Side-chain replacements in an antibody Fv modelled against a prophage protein

The target was a prophage protein from the Klebsiella/Raoultella group.

Target sequence: MNTEYFNGLKAGFKGAPLDAENAIFPVVDMINAASFLLRTAGRHETGMILLEIAEEYASLVAENINRGDTEAHDE

Starting Fv, with each chain numbered sequentially: VH: EVQLVESGGGVVQPGGSLRLSCVASGFTFSSYSMNWVRQAPGKGLEWVAFVFYVVDLKYYAESVRGRFTISRDDSKNTVFLQMDSLRPEDTAIYYCAKGPGGGRNFLRGFALDHWGQGTLVTVSS VL: QSALTQPASVSGSPGQSITISCTGTTSDVGDDNYVSWYQQHPGKAPKAIIFDVSKRPSGISNRFSGSKFGNTASLTISGLQAEDEADYYCAALGGDFTLLFGGGTKVTVL

Structure prediction before any mutation:
């Protein structure tokens, strides 16, 4: 993930936690809600939208952890 | 203790506008979805609007879509309801209610677990 | 128009048990959908008394119980007391994080 894309994604999730310990709960909330919506008639499109948001947020958190990894300092 | 305090209600003519505020305390406001629910005099509860806490995701009852706007300011622990093009049928007590969130409350489903005392909106000519 | 159907009123004597029904469609009540119940005394805000069909929030008496069968959720109040005289609303998650309320049931303690 390049830095411009990372920063754009981060701006879209303003106020949301980016550390794994706190971010896992909103991710779980969104996945559970999306799974429910996808299983019910008339709610499929909203379920897909929410699942996409969860994927983007989880990707942002993972990238934030990777950029904070001390291995980046070993170079 | 969780507290939700609504304000901004009043008397307005049809076609007018009002902005309701709900100040929250006693919980991490930025981690919870928030709702507005209204109750016309002598009538039941009607859900009005929802705003999510992770992203700016908003939903409205069909009866208010295009006229009402929900928003939140996490720095002020406040949720708002901007009500435009008001009609007599919008006359109600408007309640602010704490919805799902926190990531650790999945067992509560989508229940509205805390409610404010409400603010009265009267639309009459 | 409420999407969920409740009786307009239910009455009982102190010490009796009463049951309030809440009937919807398969998608609104019947499947794995969440159902919650709210108590509202005159002039007061609603208070959640049941969530996820049958679970009680902390501080809610075990005299209140919830269940679901088919497309009908039920709230049962055992050991009926004067303070239980109130309006009761069921709610179910609709589409798009929306909430569908029943029309409400007035409980009278005789």
């Amino acid at each position: 993930m390049n830095t411009e894309y990372f920063n754009g994604l981060k701006a879209g999730f303003k106020g949301a936690p980016l550390d794994a310990e706190n971010a896992i709960f909103p991710v779980v909330d969104m996945i559970n809600a999306a799974s429910f919506l996808l299983r019910t008639a008339g709610r499929h499109e909203t379920g897909m939208i929410l699942l996409e948001i969860a994927e983007e947020y989880a990707s942002l958190v993972a990238e934030n952890i990777n950029r904070g990894d001390t291995e980046a300092h070993d170079e | 203790e969780v507290q939700l305090v609504e304000s901004g209600g009043g008397v307005v003519q049809p076609g007018g506008s009002l902005r309701l505020s709900c100040v929250a305390s006693g919980f991490t406001f930025s981690s919870y979805s928030m709702n507005w629910v209204r109750q016309a005099p002598g009538k039941g509860l009607e859900w009005v609007a929802f705003v999510f806490y992770v992203v700016d995701l908003k939903y409205y009852a069909e009866s208010v879509r295009g006229r009402f706007t929900i928003s939140r300011d996490d720095s002020k622990n406040t949720v708002f309801l901007q009500m435009d093009s008001l009609r007599p049928e919008d006359t109600a007590i408007y309640y602010c209610a704490k919805g799902p969130g926190g990531g650790r409350n999945f067992l509560r489903g989508f229940a509205l677990d805390h409610w404010g005392q409400g603010t009265l909106v009267t639309v009459s000519s | 128009q409420s999407a969920l159907t409740q009786p307009a009123s239910v009455s009982g004597s102190p010490g009796q048990s009463i049951t309030i029904s809440c009937t919807g469609t398969t998608s609104d009540v019947g499947d794995d959908n969440y159902v919650s119940w709210y108590q509202q005394h005159p002039g007061k805000a609603p208070k959640a008394i049941i969530f996820d069909v049958s679970k009680r929030p902390s501080g809610i008496s075990n005299r209140f119980s919830g269940s679901k069968f088919g497309n009908t959720a039920s709230l049962t109040i055992s050991g009926l007391q004067a303070e239980d005289e109130a309006d009761y609303y069921c709610a179910a998650l609709g589409g798009d994080f929306t909430l569908l309320f029943g029309g409400g049931t007035k409980v009278t303690v005789l």

All structures and effects on binding were computed, and none was measured in an experiment.

1. With the starting design as the reference, the heavy-chain replacement G102Q in CDR-H3 lowered predicted affinity. G102 had only grazed target F25 and D29, and the glutamine variant could not be placed on the target with confidence. The loop may need glycine's small size or backbone freedom here. G102 was retained.

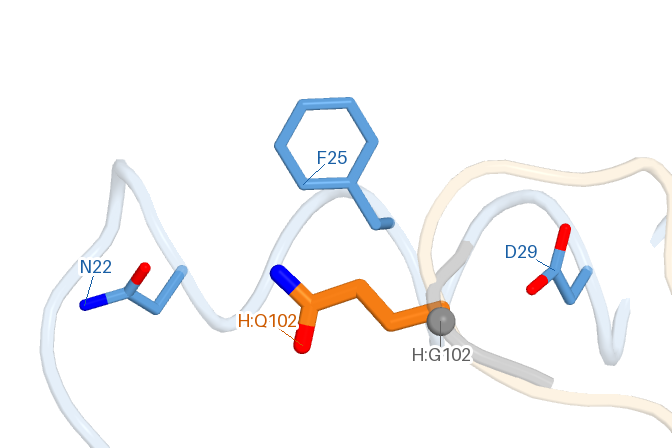
Heavy-chain G102Q near target N22, F25 and D29, with the old side chain in gray, the new one in orange and target residues in blue, as in all close-ups. Only one of the repeated predictions is pictured each time, with dashes for its possible hydrogen bonds; the text counts only contacts that most of the models share.

2. Light-chain F97W, in CDR-L3, left predicted affinity essentially unchanged. The phenylalanine had packed against target L37 and L50, and the tryptophan kept both while also reaching A33 and T46. This largely hydrophobic patch apparently accepted either ring, but the wider coverage brought no clear benefit. The reference remained the starting design.

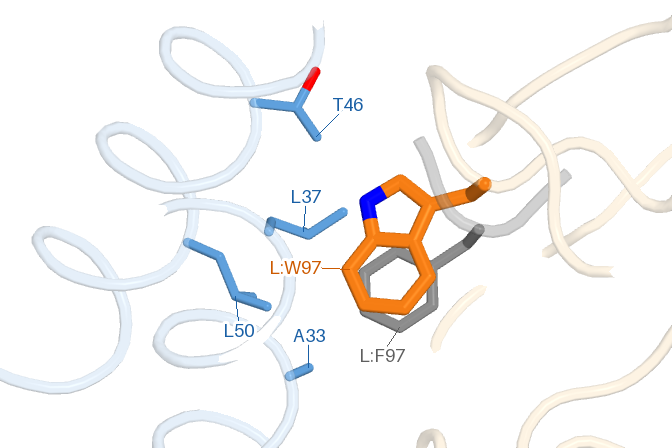
Light-chain F97W with target A33, L37, T46 and L50.

3. Heavy-chain G103S was combined with light-chain D96E and F97W, and the variant was predicted to bind more tightly. Light-chain D96 had hydrogen-bonded to target T46. The longer glutamate kept that bond, added one to the T46 backbone, packed against R43 and T46, and made a backbone-to-backbone bond with G42, although it lay near the like charge of target E45. Light-chain W97 packed on A33, T46 and L50. Heavy-chain position 103 lost its backbone bond to target D29, the serine merely brushing F25, but neighbouring G102 formed one instead, and heavy-chain Y59 gained a hydrogen bond to T46. The richer network around T46 plausibly explained the gain, though no single replacement could be credited. All three entered the reference.

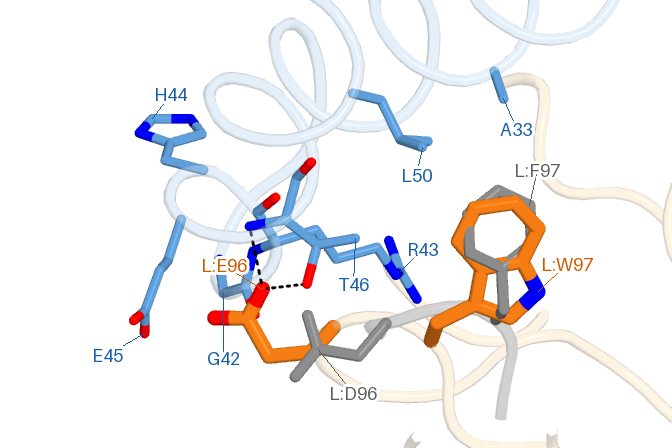
Light-chain D96E and F97W with target A33, G42, R43, H44, E45, T46 and L50.

4. Predicted affinity fell sharply when heavy-chain F52R and F106I were introduced with light-chain N33E. In the reference, F52 of CDR-H2 lay against target M30 and L50, F106 of CDR-H3 against D29, and N33 of CDR-L1 against F36. The variant gave no reliable pose. Placing charges against hydrophobic surface and removing aromatic rings could both have been costly, but their effects were not separable, and the set was discarded.

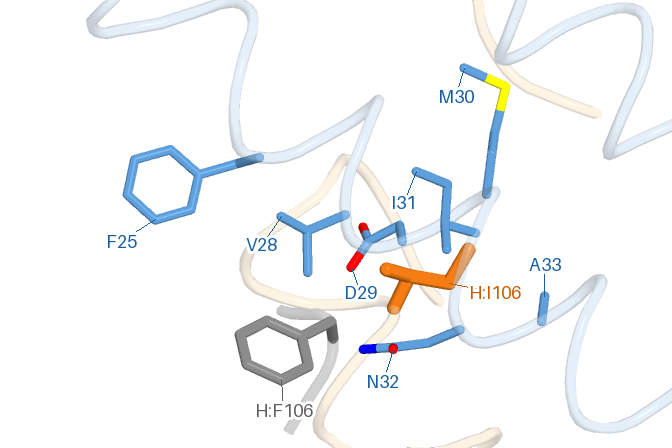
Heavy-chain F106I with target F25 and V28 through A33, the variant superimposed on the earlier design's pose.

5. The modelled interaction became much weaker with heavy-chain Y53W in CDR-H2. The tyrosine had packed on target P26 and hydrogen-bonded to D29, whereas the tryptophan made no lasting contact. Heavy-chain Y59 also lost its hold on T46, and G102 its bond to D29. The bulkier indole, lacking the tyrosine hydroxyl, probably could not meet D29 in the same way and unsettled the wider interface. Y53 stayed.

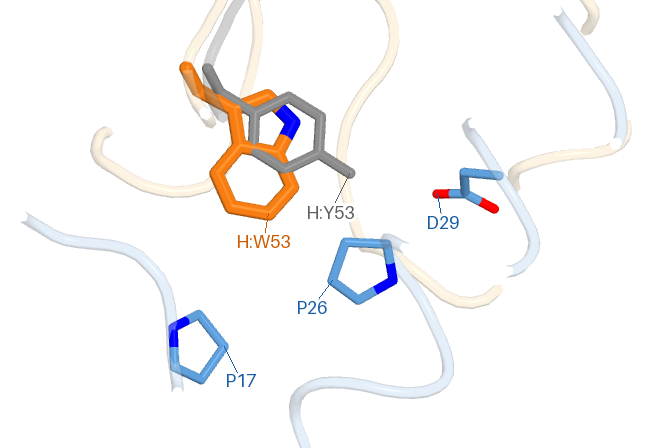
Heavy-chain Y53W with target P17, P26 and D29.

6. Heavy-chain L57Y, also in CDR-H2, was expected to reduce affinity greatly. The leucine had made only glancing contact with target I49 and L50, and with tyrosine no dependable pose emerged. A light contact evidently did not guarantee spare room, and the long, polar-tipped ring may have fitted poorly beside these aliphatic residues. The leucine was kept.

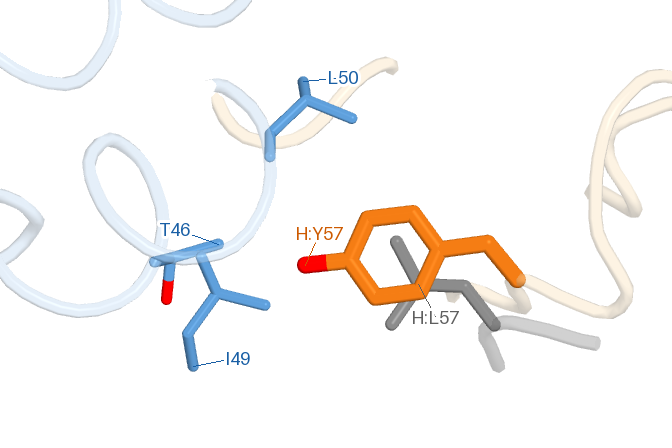
Heavy-chain L57Y with target T46, I49 and L50.

7. A variant carrying heavy-chain V55M and R104V with light-chain N33L was predicted to bind far more weakly. V55 had packed against target F13 and I53, R104 against F25, and N33 against F36. All three new side chains were hydrophobic, like those partners, yet the complex could not be modelled with confidence. Shape may have mattered more than hydrophobicity, but the responsible replacement was not identified, and none was adopted.

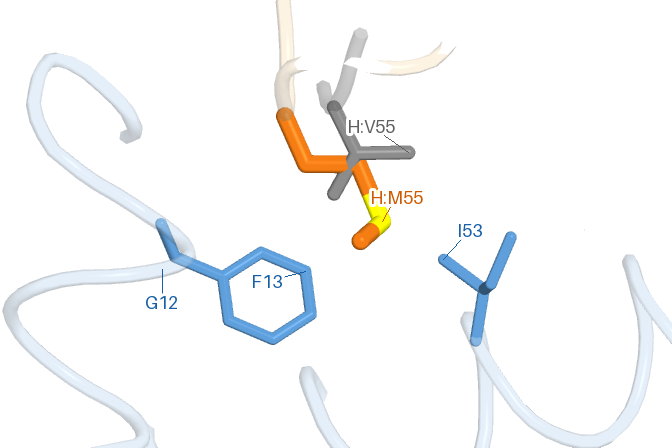
Heavy-chain V55M with target G12, F13 and I53.

8. Light-chain L93D in CDR-L3 produced a large decrease in predicted affinity. The leucine had packed on target F36 while its backbone hydrogen-bonded to R43, and the aspartate variant had no trustworthy pose. Despite the nearby arginine, a short carboxylate was probably a poor substitute for a nonpolar side chain against an aromatic ring. The reference was unchanged.

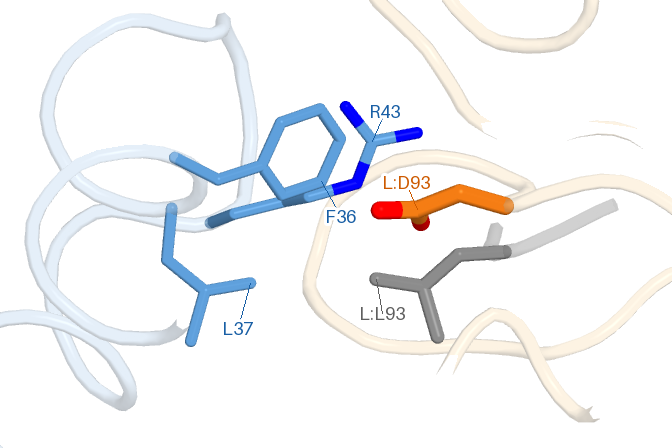
Light-chain L93D with target F36, L37 and R43, the variant superimposed on the earlier design's pose.

9. With heavy-chain G102R, predicted affinity dropped steeply. The glycine backbone had been bonded to target D29, and although arginine might in principle pair with that acid, no confident placement was found. Together with the glutamine of round 1, this suggested that the position had little tolerance for long side chains, charged or neutral. Glycine again remained.

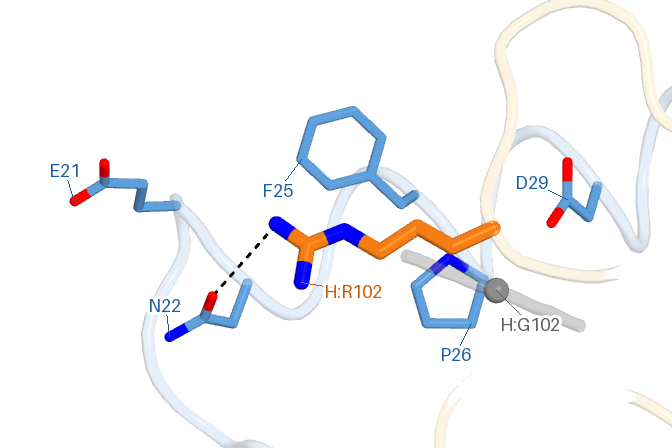
Heavy-chain G102R with target E21, N22, F25, P26 and D29.

10. Heavy-chain R104N, in CDR-H3, increased predicted affinity. The arginine had packed on target F25, while the asparagine made no steady contact with the target, so the contacts did not explain the gain. They did suggest that this packing was dispensable. The variant became the reference.

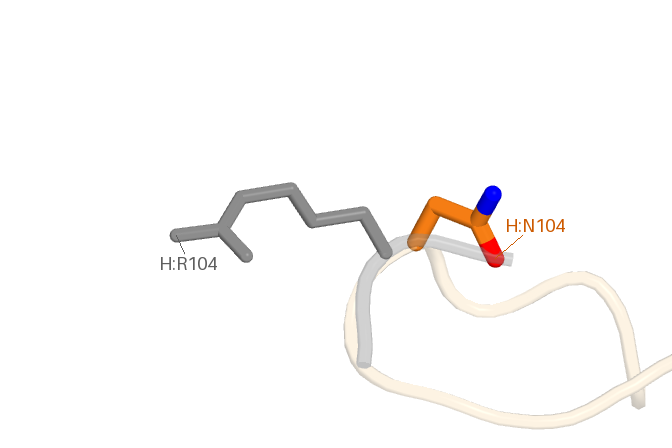
Heavy-chain R104N, with the old binder superimposed on the new pose and no target residue close enough to draw.

11. The modelled interaction weakened when heavy-chain R108K accompanied the light-chain reversions E96D and W97F. Neither residue at heavy-chain position 108 made steady contact with the target. Light-chain D96 still bonded to and packed on target T46, but lost the glutamate's links to G42, R43 and the T46 backbone. F97 retained L50 without L37 or T46. Heavy-chain Y59 parted from T46, while V54 gained packing on target Y57. The result was consistent with the T46 network being valuable, without isolating any replacement, and the reference stood.

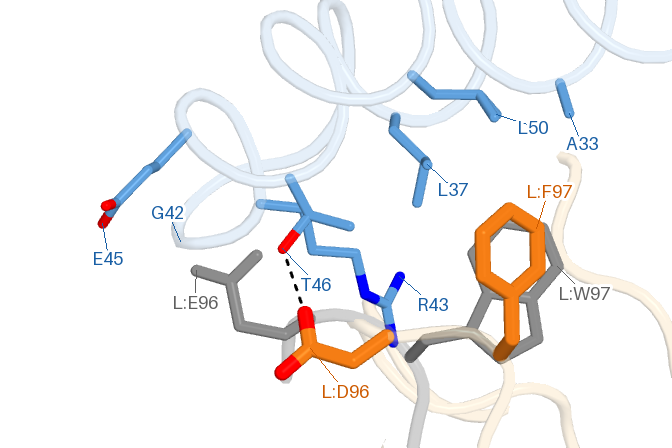
Light-chain E96D and W97F with target A33, L37, G42, R43, E45, T46 and L50.

12. The light-chain L93F variant was predicted to bind much more weakly. Leucine had packed on target F36 and R43; phenylalanine traded F36 for L37, keeping its packing and backbone bond with R43. Light-chain E96 lost its G42 bond and R43 packing, and heavy-chain Y59 its bond to T46. The larger ring thus appeared to disturb neighbouring contacts, and it was not carried forward.

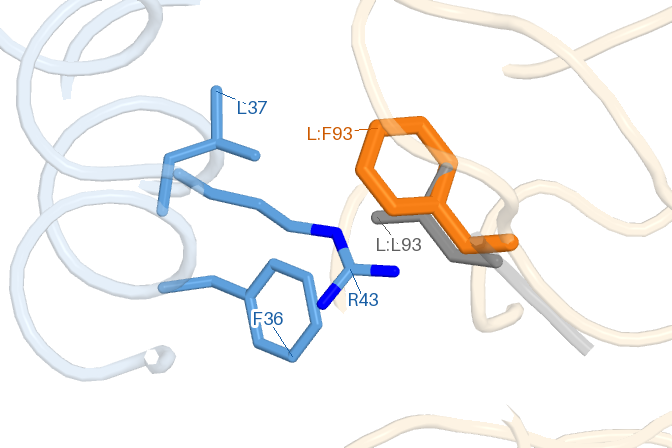
Light-chain L93F with target F36, L37 and R43.

13. Heavy-chain R108Y and F110Y, together with light-chain L93F, were expected to reduce affinity substantially. Heavy-chain position 108 still made no lasting contact. F110, in CDR-H3, had packed on target F36, but Y110 only skimmed D29 and N32. Light-chain F93 now packed on A33 and F36 and no longer engaged R43. Heavy-chain V54 picked up target Y57, but the bonds from heavy-chain Y59 to T46 and light-chain E96 to G42 were lost again. Because L93F alone had caused a large predicted loss, the effects of the tyrosines remained uncertain. All three were set aside.

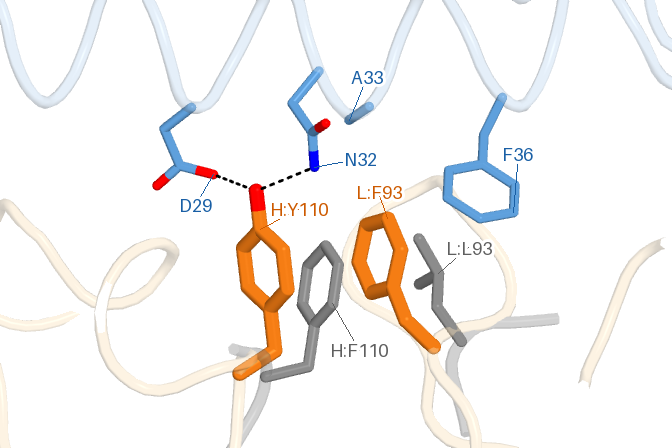
Light-chain L93F and heavy-chain F110Y with target D29, N32, A33 and F36, the old binder superimposed on the new pose.

14. Predicted affinity fell markedly with light-chain G94M in CDR-L3. The glycine had hydrogen-bonded to target R43 through its backbone, and the methionine variant lacked a convincing pose. A side chain here may have crowded R43 or prevented the loop conformation that the bond required. G94 was preserved.

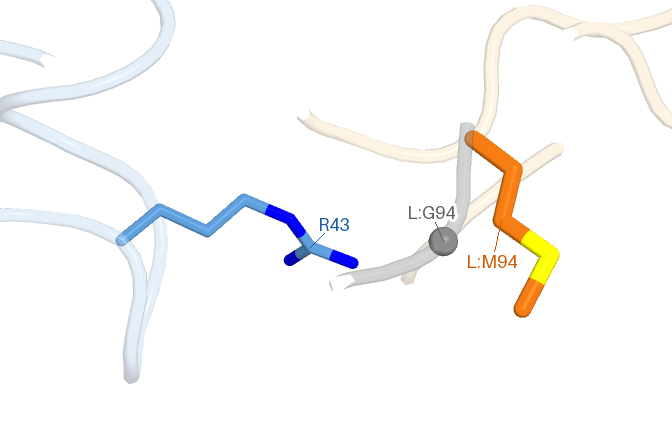
Light-chain G94M with target R43.

15. At the adjacent position, light-chain G95R strengthened the modelled interaction. The glycine had lightly touched target G42, and the arginine lightly touched both G42 and R43. Such marginal contacts, one with a like-charged residue, did not account for the improvement. The replacement joined the reference.

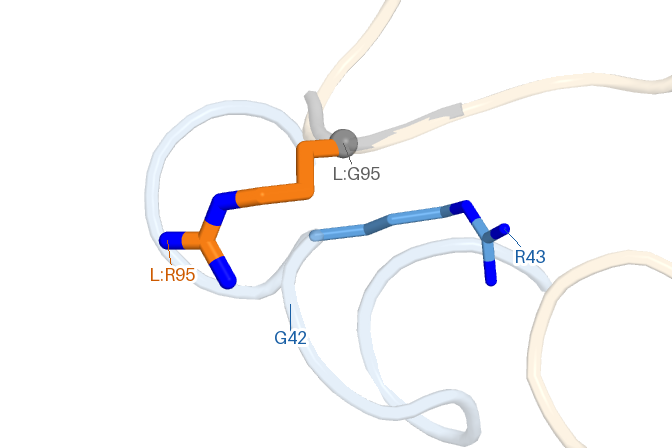
Light-chain G95R with target G42 and R43.

The best design overall carried heavy-chain G103S and R104N and light-chain G95R, D96E and F97W. It was predicted to bind far more tightly than the starting design, although confidence in its modelled interface was only moderate.

Final sequence: VH: EVQLVESGGGVVQPGGSLRLSCVASGFTFSSYSMNWVRQAPGKGLEWVAFVFYVVDLKYYAESVRGRFTISRDDSKNTVFLQMDSLRPEDTAIYYCAKGPGGSNNFLRGFALDHWGQGTLVTVSS VL: QSALTQPASVSGSPGQSITISCTGTTSDVGDDNYVSWYQQHPGKAPKAIIFDVSKRPSGISNRFSGSKFGNTASLTISGLQAEDEADYYCAALGREWTLLFGGGTKVTVL

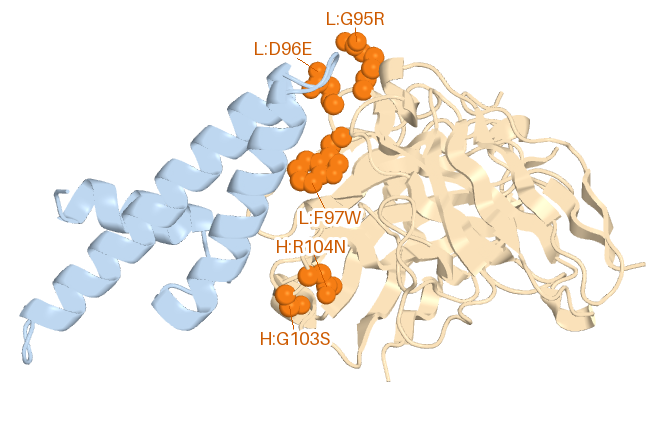
The whole final complex, with the target in pale blue, the binder in pale orange and side chains that differ from the start as orange spheres.

Overall, the predictions favored close-fitting nonpolar side chains on the target's helices. Heavy-chain F52, V54, V55 and L57 covered F13, M30, I49, L50 and I53, with light-chain W97, or a comparable phenylalanine, also on L50. Heavy-chain F106 and L107 lay on A33, while heavy-chain F110 and light-chain N33, Y34 and L93 surrounded F36. Several of these positions were never varied singly, so their support came mainly from the modelled contacts.

The favored polar anchors were a tyrosine at heavy-chain 53 for target D29, and a tyrosine at heavy-chain 59 with a glutamate at light-chain 96 for T46. The G42–R43 loop was held largely through the light-chain backbone, at positions 27, 93, 94 and 96. Asparagine at heavy-chain 104 and arginine at light-chain 95 were also preferred, for reasons the contacts left open. The predictions argued against long side chains in place of heavy-chain G102 or light-chain G94, larger rings at heavy-chain 53 and 57, and either an acid or an aromatic ring in place of light-chain L93.